The binder, an antibody Fv, covers a partly helical, partly looped surface of a DUF952 domain-containing protein. Aromatic side chains dominate the site, accompanied by a group of helical glutamines and by charged residues in the neighbouring loops. All structures and binding effects described here are predicted by computation, and none has been measured in a laboratory.

Target sequence: MFHVVEADRWAEHDADDPYAPDSLDEEGFVHAATNETVQWVGQQFYADADDPRLLVLDREALDAEVRYESGRDGAFPHVYGEIDADAIVDVIQFERDEAGRYVRPERDSP

Starting Fv: VH: EVQLVQSGAEVKKPGSSVKVSCKASGGTFSDYSYSWVRQAPGQGLEWMGGIILLFGFINYAQKFQGRVTITADESTSTAYMELSSLRSEDTAVYYCARVELYNPEDVIWGQGTLVTVSS VL: NFMLTQPHSVSESPGKTVTISCTRSSGSIRSAPVYWYQQRPGSAPTTVIYRTKPAHSGVPDRFSGSIDSSSNSASLTISGLKTEDEADYYCQSLSPSDYGLVFGGGTKLTVL

A model of the two together, with the target as the first chain:
Amino acid sequence: MFHVVEADRWAEHDADDPYAPDSLDEEGFVHAATNETVQWVGQQFYADADDPRLLVLDREALDAEVRYESGRDGAFPHVYGEIDADAIVDVIQFERDEAGRYVRPERDSP
Amino acid sequence: EVQLVQSGAEVKKPGSSVKVSCKASGGTFSDYSYSWVRQAPGQGLEWMGGIILLFGFINYAQKFQGRVTITADESTSTAYMELSSLRSEDTAVYYCARVELYNPEDVIWGQGTLVTVSS
Amino acid sequence: NFMLTQPHSVSESPGKTVTISCTRSSGSIRSAPVYWYQQRPGSAPTTVIYRTKPAHSGVPDRFSGSIDSSSNSASLTISGLKTEDEADYYCQSLSPSDYGLVFGGGTKLTVL
Repeated sequence: MFHVVEADRWAEHDADDPYAPDSLDEEGFVHAATNETVQWVGQQFYADADDPRLLVLDREALDAEVRYESGRDGAFPHVYGEIDADAIVDVIQFERDEAGRYVRPERDSP
Repeated sequence: EVQLVQSGAEVKKPGSSVKVSCKASGGTFSDYSYSWVRQAPGQGLEWMGGIILLFGFINYAQKFQGRVTITADESTSTAYMELSSLRSEDTAVYYCARVELYNPEDVIWGQGTLVTVSS
Repeated sequence: NFMLTQPHSVSESPGKTVTISCTRSSGSIRSAPVYWYQQRPGSAPTTVIYRTKPAHSGVPDRFSGSIDSSSNSASLTISGLKTEDEADYYCQSLSPSDYGLVFGGGTKLTVL
């Protein structure tokens, strides 16, 4: 499970603290994505991002409720609360091709 | 060339249903998101719902929840919108629109379908 | 959850520059890309701007978009106005909460 964040926003965050993006205050949940949806999420909501990163989330380590909402069978994960620091297992580059289009991340790459 | 061709104009009585078709040409049908947008005479654009086949995602505007059904047939590259329990205020031009999932720069619109609801 | 507010109408002379605003009521205008559509009477909308640039090569370079975070708004700018630019213009964004499309109310551009 992934969450998209700007590098500047992530750099302001103390890695030992729970993470609380603006969507918690504005919408009541954190936007996350699966391997299947993350590329679309990037393209729709982060097209203007300067230096986007992916937080790699361990769903089993999340204390907050996760709901898969919108569409049949719920395609999009929403996290109803702050992201605990121990649930963030990696921070990786969200890669774009030469045309600026997001590419699907490799979860197991260094 | 990418085109969306919609079914022809319809005249309906209150309480009935209408099903508008939107046939796509060009590209792979499942590489796009499809939306239905209506425009009442002299009014603005109003989103009704959309479909992304690749994700199994169908979503409806709250205003139309329970009256609108959006479907698609990959074998004919055709999207459908059905609106039930028609009222006079449902008189509008109904548009389908599509955009590439991973290159969403240019939204392509169908020519529109006039639906007139009168007694 | 949010509204996009546009002026009802704007007018300007041929050869001049016009700017049409699109203000988002809540949440950041930057949270999703803004589209601009042109619609002439009796015709379907066509996309003119995606984010800040013409949506396709058929759109003249005199069309541009911009984002202003301080006013939480997007703008469509048309320089070198021509009589053929007379149309209704709509801004549109994507709602991050339900993934629905949100349209502005539309702006009638008159070229006098």

Numbering runs sequentially along each chain and follows no antibody convention. Binder residues carry the prefix VH or VL, and residues without one belong to the target. At the start, CDR-H2 lies against Trp40 and the loop from Ser70 to Phe76, while CDR-H3 meets Gln39, Trp40 and Gln43. The VL loops cover Gln44 and Phe45 and extend to Glu27 and Asp48. Each candidate is made from, and compared with, the best design so far, called the baseline.

## Candidate 1

VL Ser97Arg replaces a CDR-L3 serine whose backbone hydrogen-bonds to Glu27. Predicted binding is improved, and the candidate becomes the baseline. The arginine forms a salt bridge with Glu27, hydrogen-bonds to its backbone and rests against both Glu27 and Phe29. Its positive charge and longer reach probably suit this pairing of an acid and a ring.

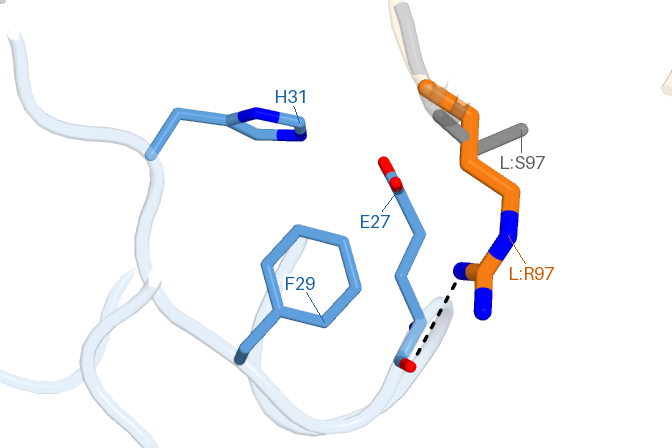
VL Ser97Arg, with the old side chain in gray, the new one in orange, and target residues Glu27, Phe29 and His31 in blue. Throughout, dashed lines are the polar contacts of just the one model drawn; the text counts only contacts that most of the models share.

## Candidate 2

In CDR-L3, VL Tyr99Met removes a ring that lies against Trp40, Phe45 and Phe76. Predicted binding is unchanged, so the baseline stands. Methionine reaches the same aromatic residues, suggesting that a flexible hydrophobic chain can supply this packing.

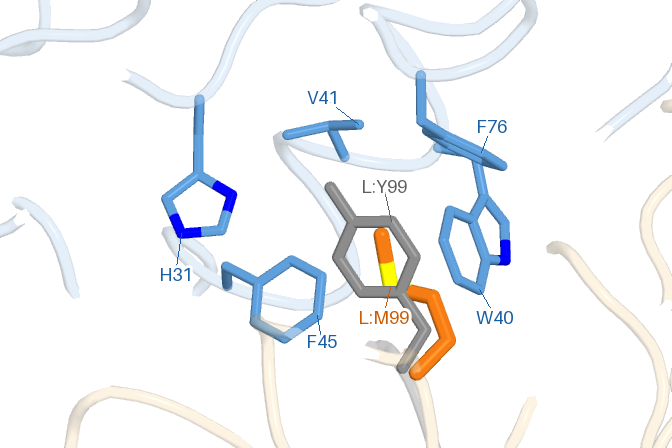
VL Tyr99Met among target residues Trp40, Phe45 and Phe76.

## Candidate 3

VL Leu94Phe enlarges a CDR-L3 residue in contact with Gln44 and Phe45. The predicted effect is neutral, and leucine stays. Phenylalanine touches Gln44 but not Phe45, and VL Tyr99 loses contact with Trp40. The added bulk apparently offers no better fit.

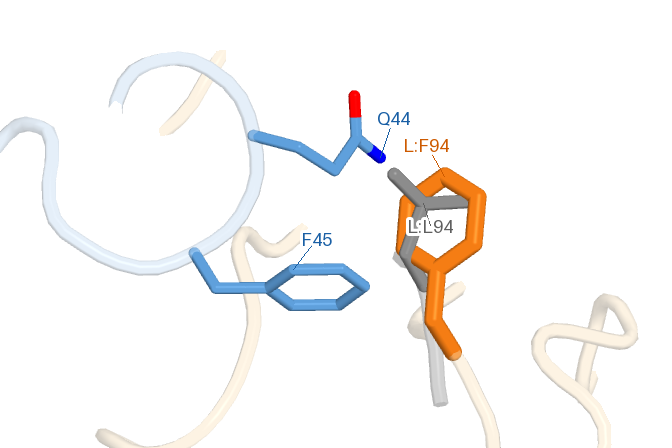
VL Leu94Phe beside target residues Gln44 and Phe45.

## Candidate 4

The edit VH Phe57Met alters a CDR-H2 residue resting on Ser70 and Phe76. The candidate is level with the baseline by the score and is set aside. Methionine keeps both contacts and adds Gly71, so a ring seems dispensable against this loop.

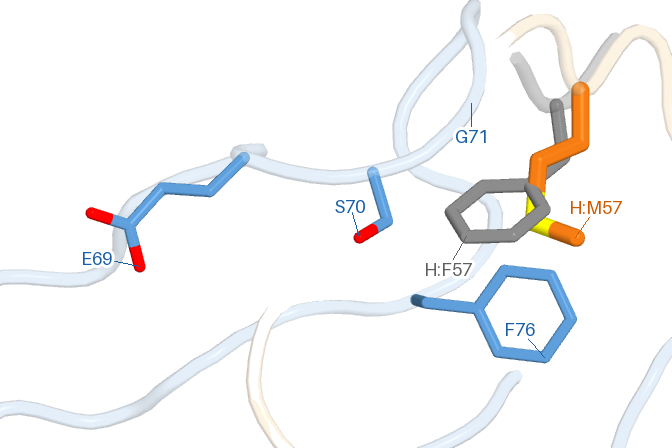
VH Phe57Met with target residues Ser70, Gly71 and Phe76.

## Candidate 5

VH Pro104Gln changes a CDR-H3 proline that grazes Gln43 and Gln44, while VL Tyr99Trp enlarges the ring facing Trp40, Phe45 and Phe76. Together they are computed to be neutral, and neither is kept. The glutamine meets Gln43 and hydrogen-bonds to Gln44, and the tryptophan retains the aromatic contacts. Losses elsewhere, including the bond from VL Arg97 to the Glu27 backbone, may offset the gains.

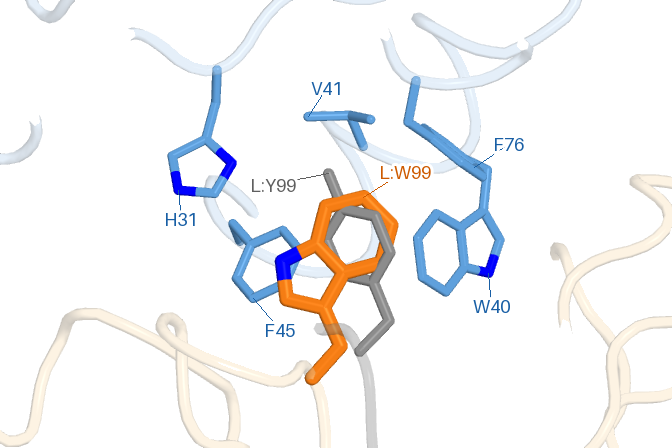
VL Tyr99Trp facing target residues Trp40, Phe45 and Phe76.

## Candidate 6

VL Pro33Glu introduces an acid into CDR-L1, where proline only brushes Gln44. Predicted binding stays about the same, and proline is retained. The glutamate lies against Phe45 as VL Ala32 loses that contact. CDR-L1 also gains hydrogen bonds to Asp48, but VH Gly56 loses its backbone bond to Arg72, so interactions appear merely to be traded.

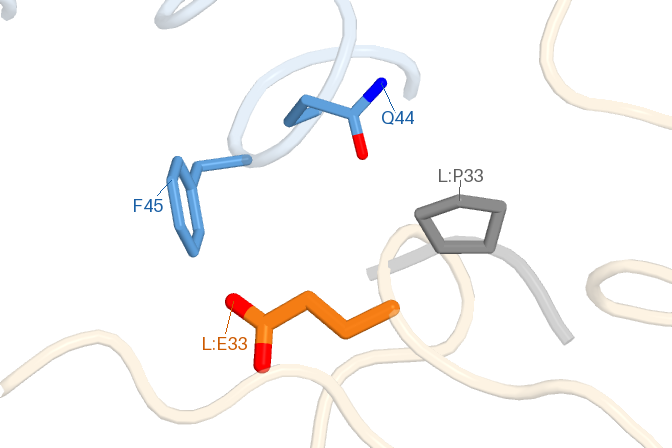
VL Pro33Glu near target residues Gln44 and Phe45.

## Candidate 7

VL Arg51Lys exchanges the CDR-L2 salt-bridge partner of Asp48, and VL Tyr99Val shortens the side chain touching Trp40, Phe45 and Phe76. The predicted effect is negligible, leaving the baseline in place. Lysine preserves the salt bridge, while valine no longer reaches Phe45. The Fv shifts on the target, gaining contacts at Gly71, Ala75 and Gln43 but losing those of VH Tyr102, an adjustment that may accommodate the smaller residue.

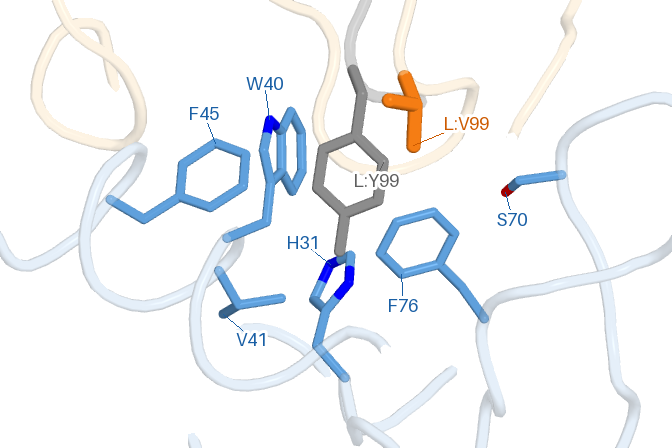
VL Tyr99Val with target residues Trp40, Phe45 and Phe76.

## Candidate 8

VH Phe57Val trims the residue lying on Ser70 and Phe76, and VL Pro33Gln replaces the proline at the edge of Gln44. Predicted binding is essentially unchanged, and both edits are dropped. Valine keeps only Phe76, while glutamine reaches Phe45. The Asp48 salt bridge passes from VL Arg51 to VL Arg30, plausibly another even exchange.

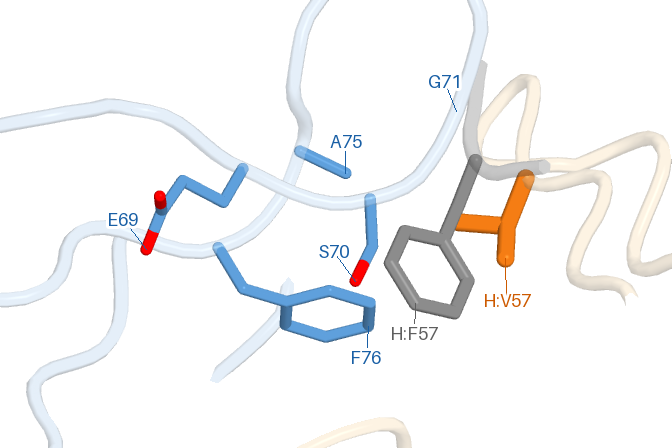
VH Phe57Val beside target residues Ser70, Ala75 and Phe76.

## Candidate 9

VL Pro96Tyr and VL Arg97Val alter adjacent CDR-L3 positions. The proline touches Phe45, and the arginine pairs with Glu27 and lies against Phe29. The combination is predicted to boost binding greatly and becomes the baseline.

The tyrosine fits against His31, Val41, Phe45 and Tyr46 and hydrogen-bonds to Tyr46. Valine gives up the polar bonds to Glu27 but still touches it and Phe29. Elsewhere, VL Arg30 gains a salt bridge with Asp48. The likeliest source of the gain is the tyrosine filling a largely aromatic pocket, although this candidate cannot separate the edits.

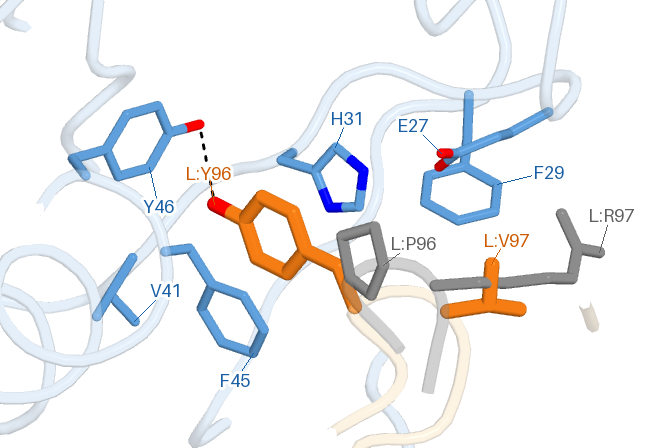
VL Pro96Tyr and VL Arg97Val with target residues Glu27, Phe29, His31, Val41, Phe45 and Tyr46.

## Candidate 10

VL Asp98Arg reverses the charge of a CDR-L3 residue that has no persistent contact with the target. The predicted effect is negative, so aspartate remains. Arginine finds no lasting partner either, while VH Phe55 loses Phe76 and VH Phe57 loses Ala75. Local contacts do not explain the result, which may be indirect.

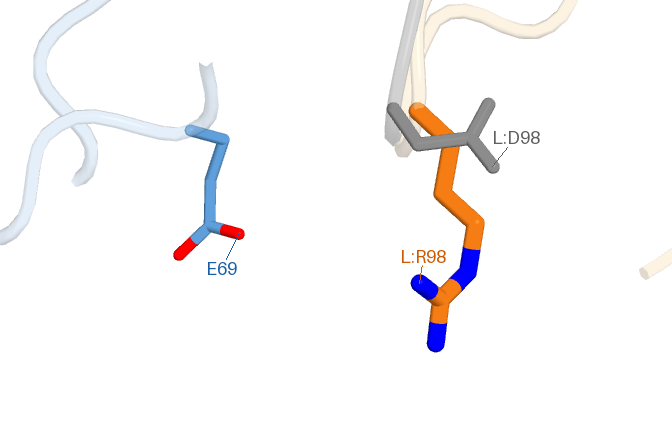
VL Asp98Arg shown with target residue Glu69.

## Candidate 11

VH Ile58Asp changes a CDR-H2 residue that skims Ser70 and Gly71, and VL Ser31Gly a CDR-L1 residue that skims Gln44 and Phe45. The candidate is superior by the score, and both edits enter the baseline. The aspartate forms a salt bridge with Arg72, whereas the glycine remains peripheral. VL Arg51 also gains a hydrogen bond to the Gln43 backbone. The new charge pair is a plausible cause, but a contribution from the glycine cannot be excluded.

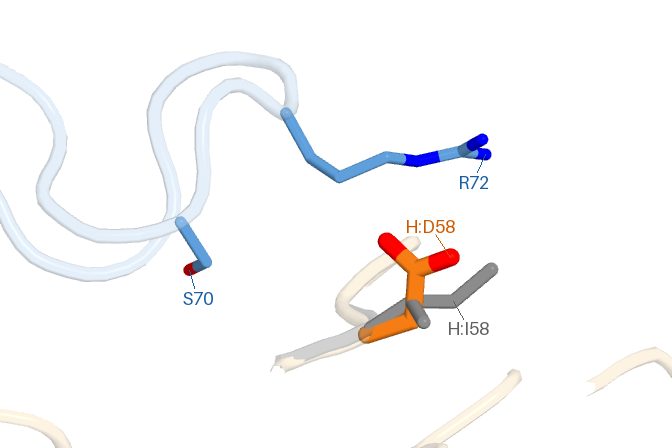
VH Ile58Asp near target residues Ser70 and Arg72.

## Candidate 12

VH Gly56Pro replaces a CDR-H2 glycine whose backbone bonds to Arg72, and VL Val97Trp enlarges the residue touching Phe29. Predicted binding is sharply reduced, and neither edit is carried forward. Proline loses the Arg72 bond and only grazes Asp73. Tryptophan keeps Phe29 and adds a backbone hydrogen bond to Ser70, but VH Tyr102 and VH Pro104 lose their packing against the helix. Either a constrained CDR-H2 backbone or excess bulk in CDR-L3 could be responsible.

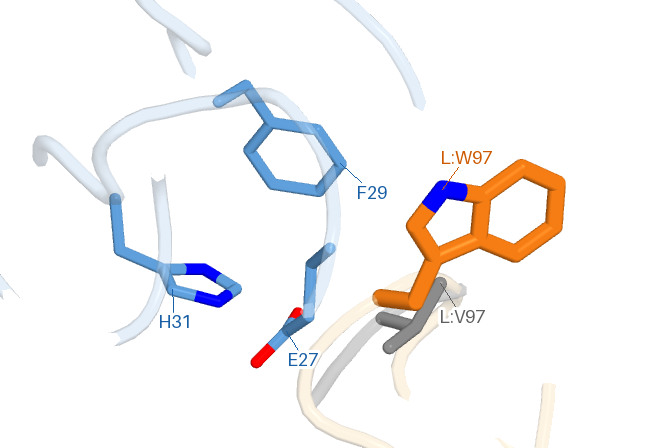
VL Val97Trp beside target residues Glu27, Phe29 and His31.

## Candidate 13

VH Asp58Thr removes the acid paired with Arg72, while VL Tyr96Pro restores the original residue where tyrosine meets His31, Val41, Phe45 and Tyr46. The pair is computed to be strongly unfavorable and is discarded. Threonine merely brushes Ser70, and proline offers only contact with Phe45 and a backbone bond to His31. Breaking the salt bridge and vacating the pocket probably account for the decline, in unknown proportions.

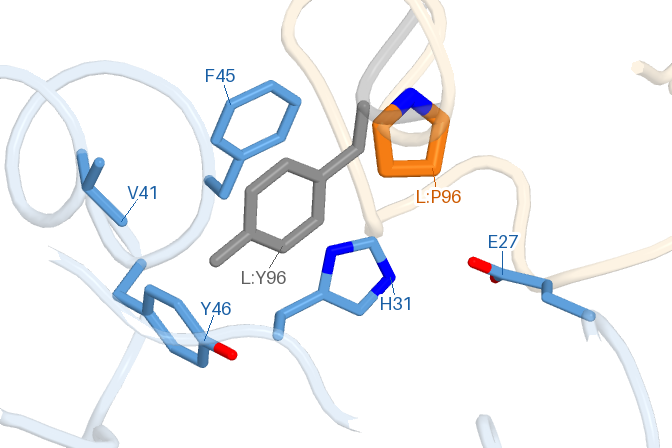
VL Tyr96Pro with target residues His31, Val41, Phe45 and Tyr46.

## Candidate 14

VH Pro104Tyr replaces the proline resting on Gln43. It is combined with VL Tyr99Phe, which removes the hydroxyl from a residue that touches Trp40, Phe45 and Phe76 and, in this baseline, hydrogen-bonds to His78. The candidate is inferior by the score, and the baseline holds.

Phenylalanine keeps the packing but loses the His78 bond. The new tyrosine bonds to Gln43, while VH Leu101 and VL Arg51 lose their bonds to that residue. Since an earlier baseline tolerates other replacements of VL Tyr99, the disturbance around Gln43 may matter at least as much as the missing hydroxyl.

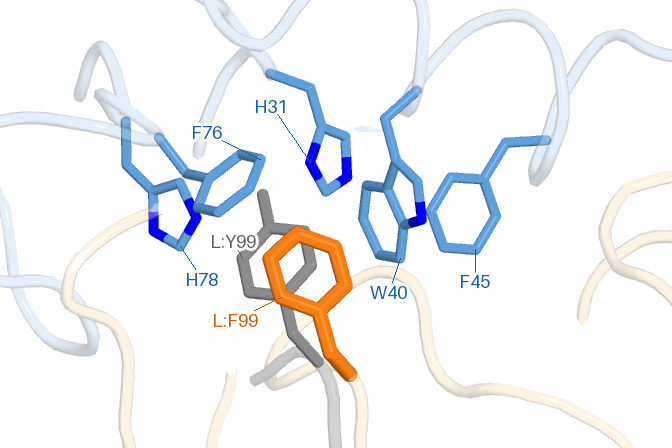
VL Tyr99Phe among target residues Trp40, Phe45, Phe76 and His78.

## Candidate 15

VH Phe55Tyr adds a hydroxyl to the CDR-H2 ring contacting Thr37, Trp40 and Phe76, and VL Arg51Glu reverses the charge of the residue bonded to the Gln43 backbone. The edits are predicted to diminish binding and are not adopted. Tyrosine loses Phe76, and glutamate makes no stable contact. The hydroxyl may fit poorly among the rings, while the acid cannot donate the former hydrogen bond and may be repelled by Asp48.

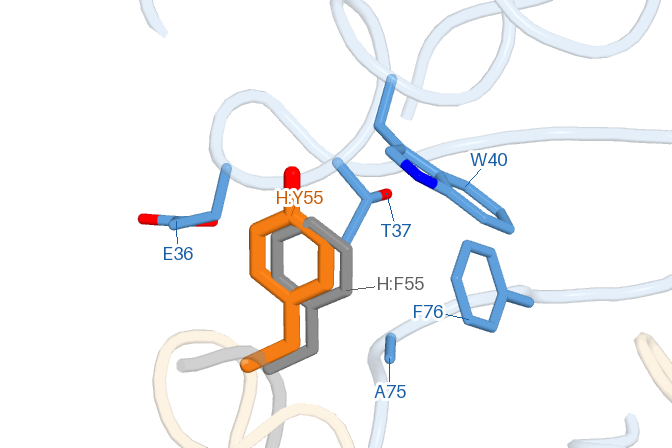
VH Phe55Tyr beside target residues Thr37, Trp40 and Phe76.

## Candidate 16

VH Tyr102Phe modifies the CDR-H3 ring lying on Gln39 and Trp40, and VL Ser28Asn a CDR-L1 residue without a regular target partner. Predicted binding is much as before, and the baseline is kept. Phenylalanine preserves both contacts and asparagine remains unengaged, which suggests that the hydroxyl of VH Tyr102 contributes little.

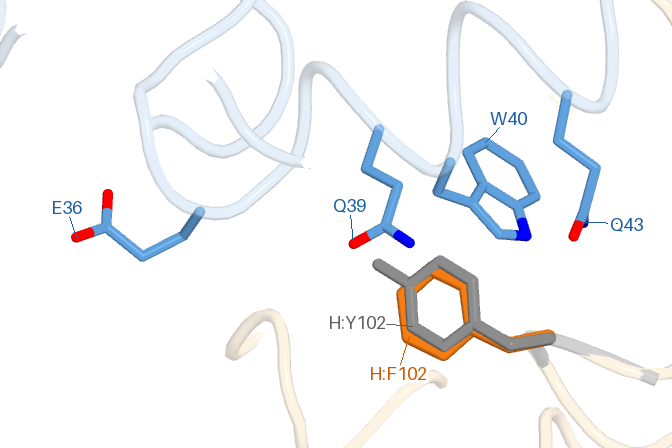
VH Tyr102Phe with target residues Gln39, Trp40 and Gln43.

## Candidate 17

VH Pro104Gly removes the ring touching Gln43, and VL Tyr96Arg puts a charged chain where tyrosine contacts His31, Val41, Phe45 and Tyr46. Predicted binding is reduced, so neither edit is retained. Arginine keeps much of the pocket, including a hydrogen bond to Tyr46, but misses Val41. Glycine has no lasting contact, and VH Leu101 loses its backbone bond to Gln43. A looser CDR-H3 and a less well filled pocket could each contribute.

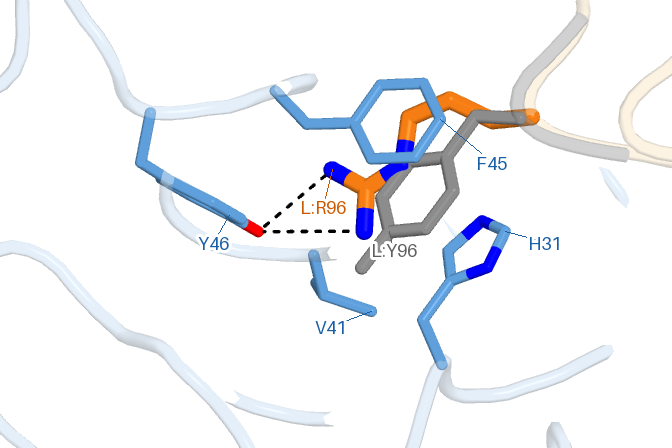
VL Tyr96Arg among target residues His31, Val41, Phe45 and Tyr46.

## The resulting interface

The best design is candidate 11, which carries VH Ile58Asp, VL Ser31Gly, VL Pro96Tyr and VL Ser97Val relative to the start. Its predicted binding is greatly improved over that of the starting Fv, and its interface is modelled with confidence.

Final Fv: VH: EVQLVQSGAEVKKPGSSVKVSCKASGGTFSDYSYSWVRQAPGQGLEWMGGIILLFGFDNYAQKFQGRVTITADESTSTAYMELSSLRSEDTAVYYCARVELYNPEDVIWGQGTLVTVSS VL: NFMLTQPHSVSESPGKTVTISCTRSSGSIRGAPVYWYQQRPGSAPTTVIYRTKPAHSGVPDRFSGSIDSSSNSASLTISGLKTEDEADYYCQSLSYVDYGLVFGGGTKLTVL

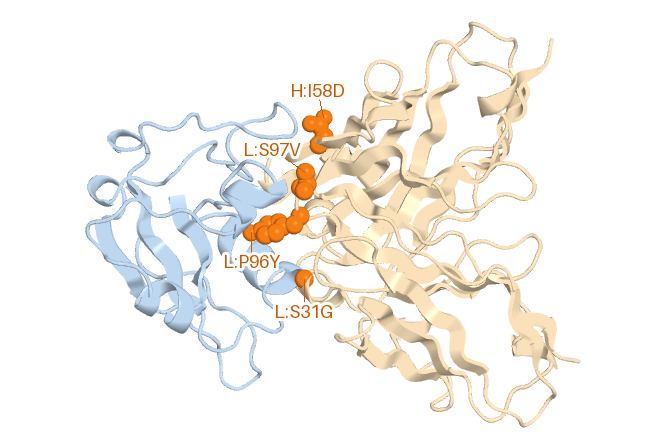
The whole final complex, with the target in pale blue, the binder in pale orange and the side chains that differ from the start as orange spheres.

The predictions favor a binder that covers the target's aromatic residues with hydrophobic side chains and places polar partners around them. In CDR-L3, they favor VL Tyr96, with its ring against His31, Val41 and Phe45 and a hydrogen bond to Tyr46, together with a compact VL Val97 on Phe29. In CDR-H2, they favor engaging Arg72 through an acid at VH 58 and the backbone of VH Gly56. VH Phe55, VH Leu101, VL Leu94, VL Tyr99 and an aromatic ring at VH 102 cover Trp40, while VH Pro104 and the basic VL Arg51 hold Gln43.

Other hydrophobic residues appear tolerated at VH 57, VL 94 and, in an earlier baseline, VL 99, but bring no predicted gain. The predictions disfavor arginine at VL 98. On the less direct evidence of paired edits, they also argue against proline at VH 56, tryptophan at VL 97, tyrosine at VH 55, an acid at VL 51 and phenylalanine at VL 99, and against giving up VH Pro104, VH Asp58 or VL Tyr96 in the final interface.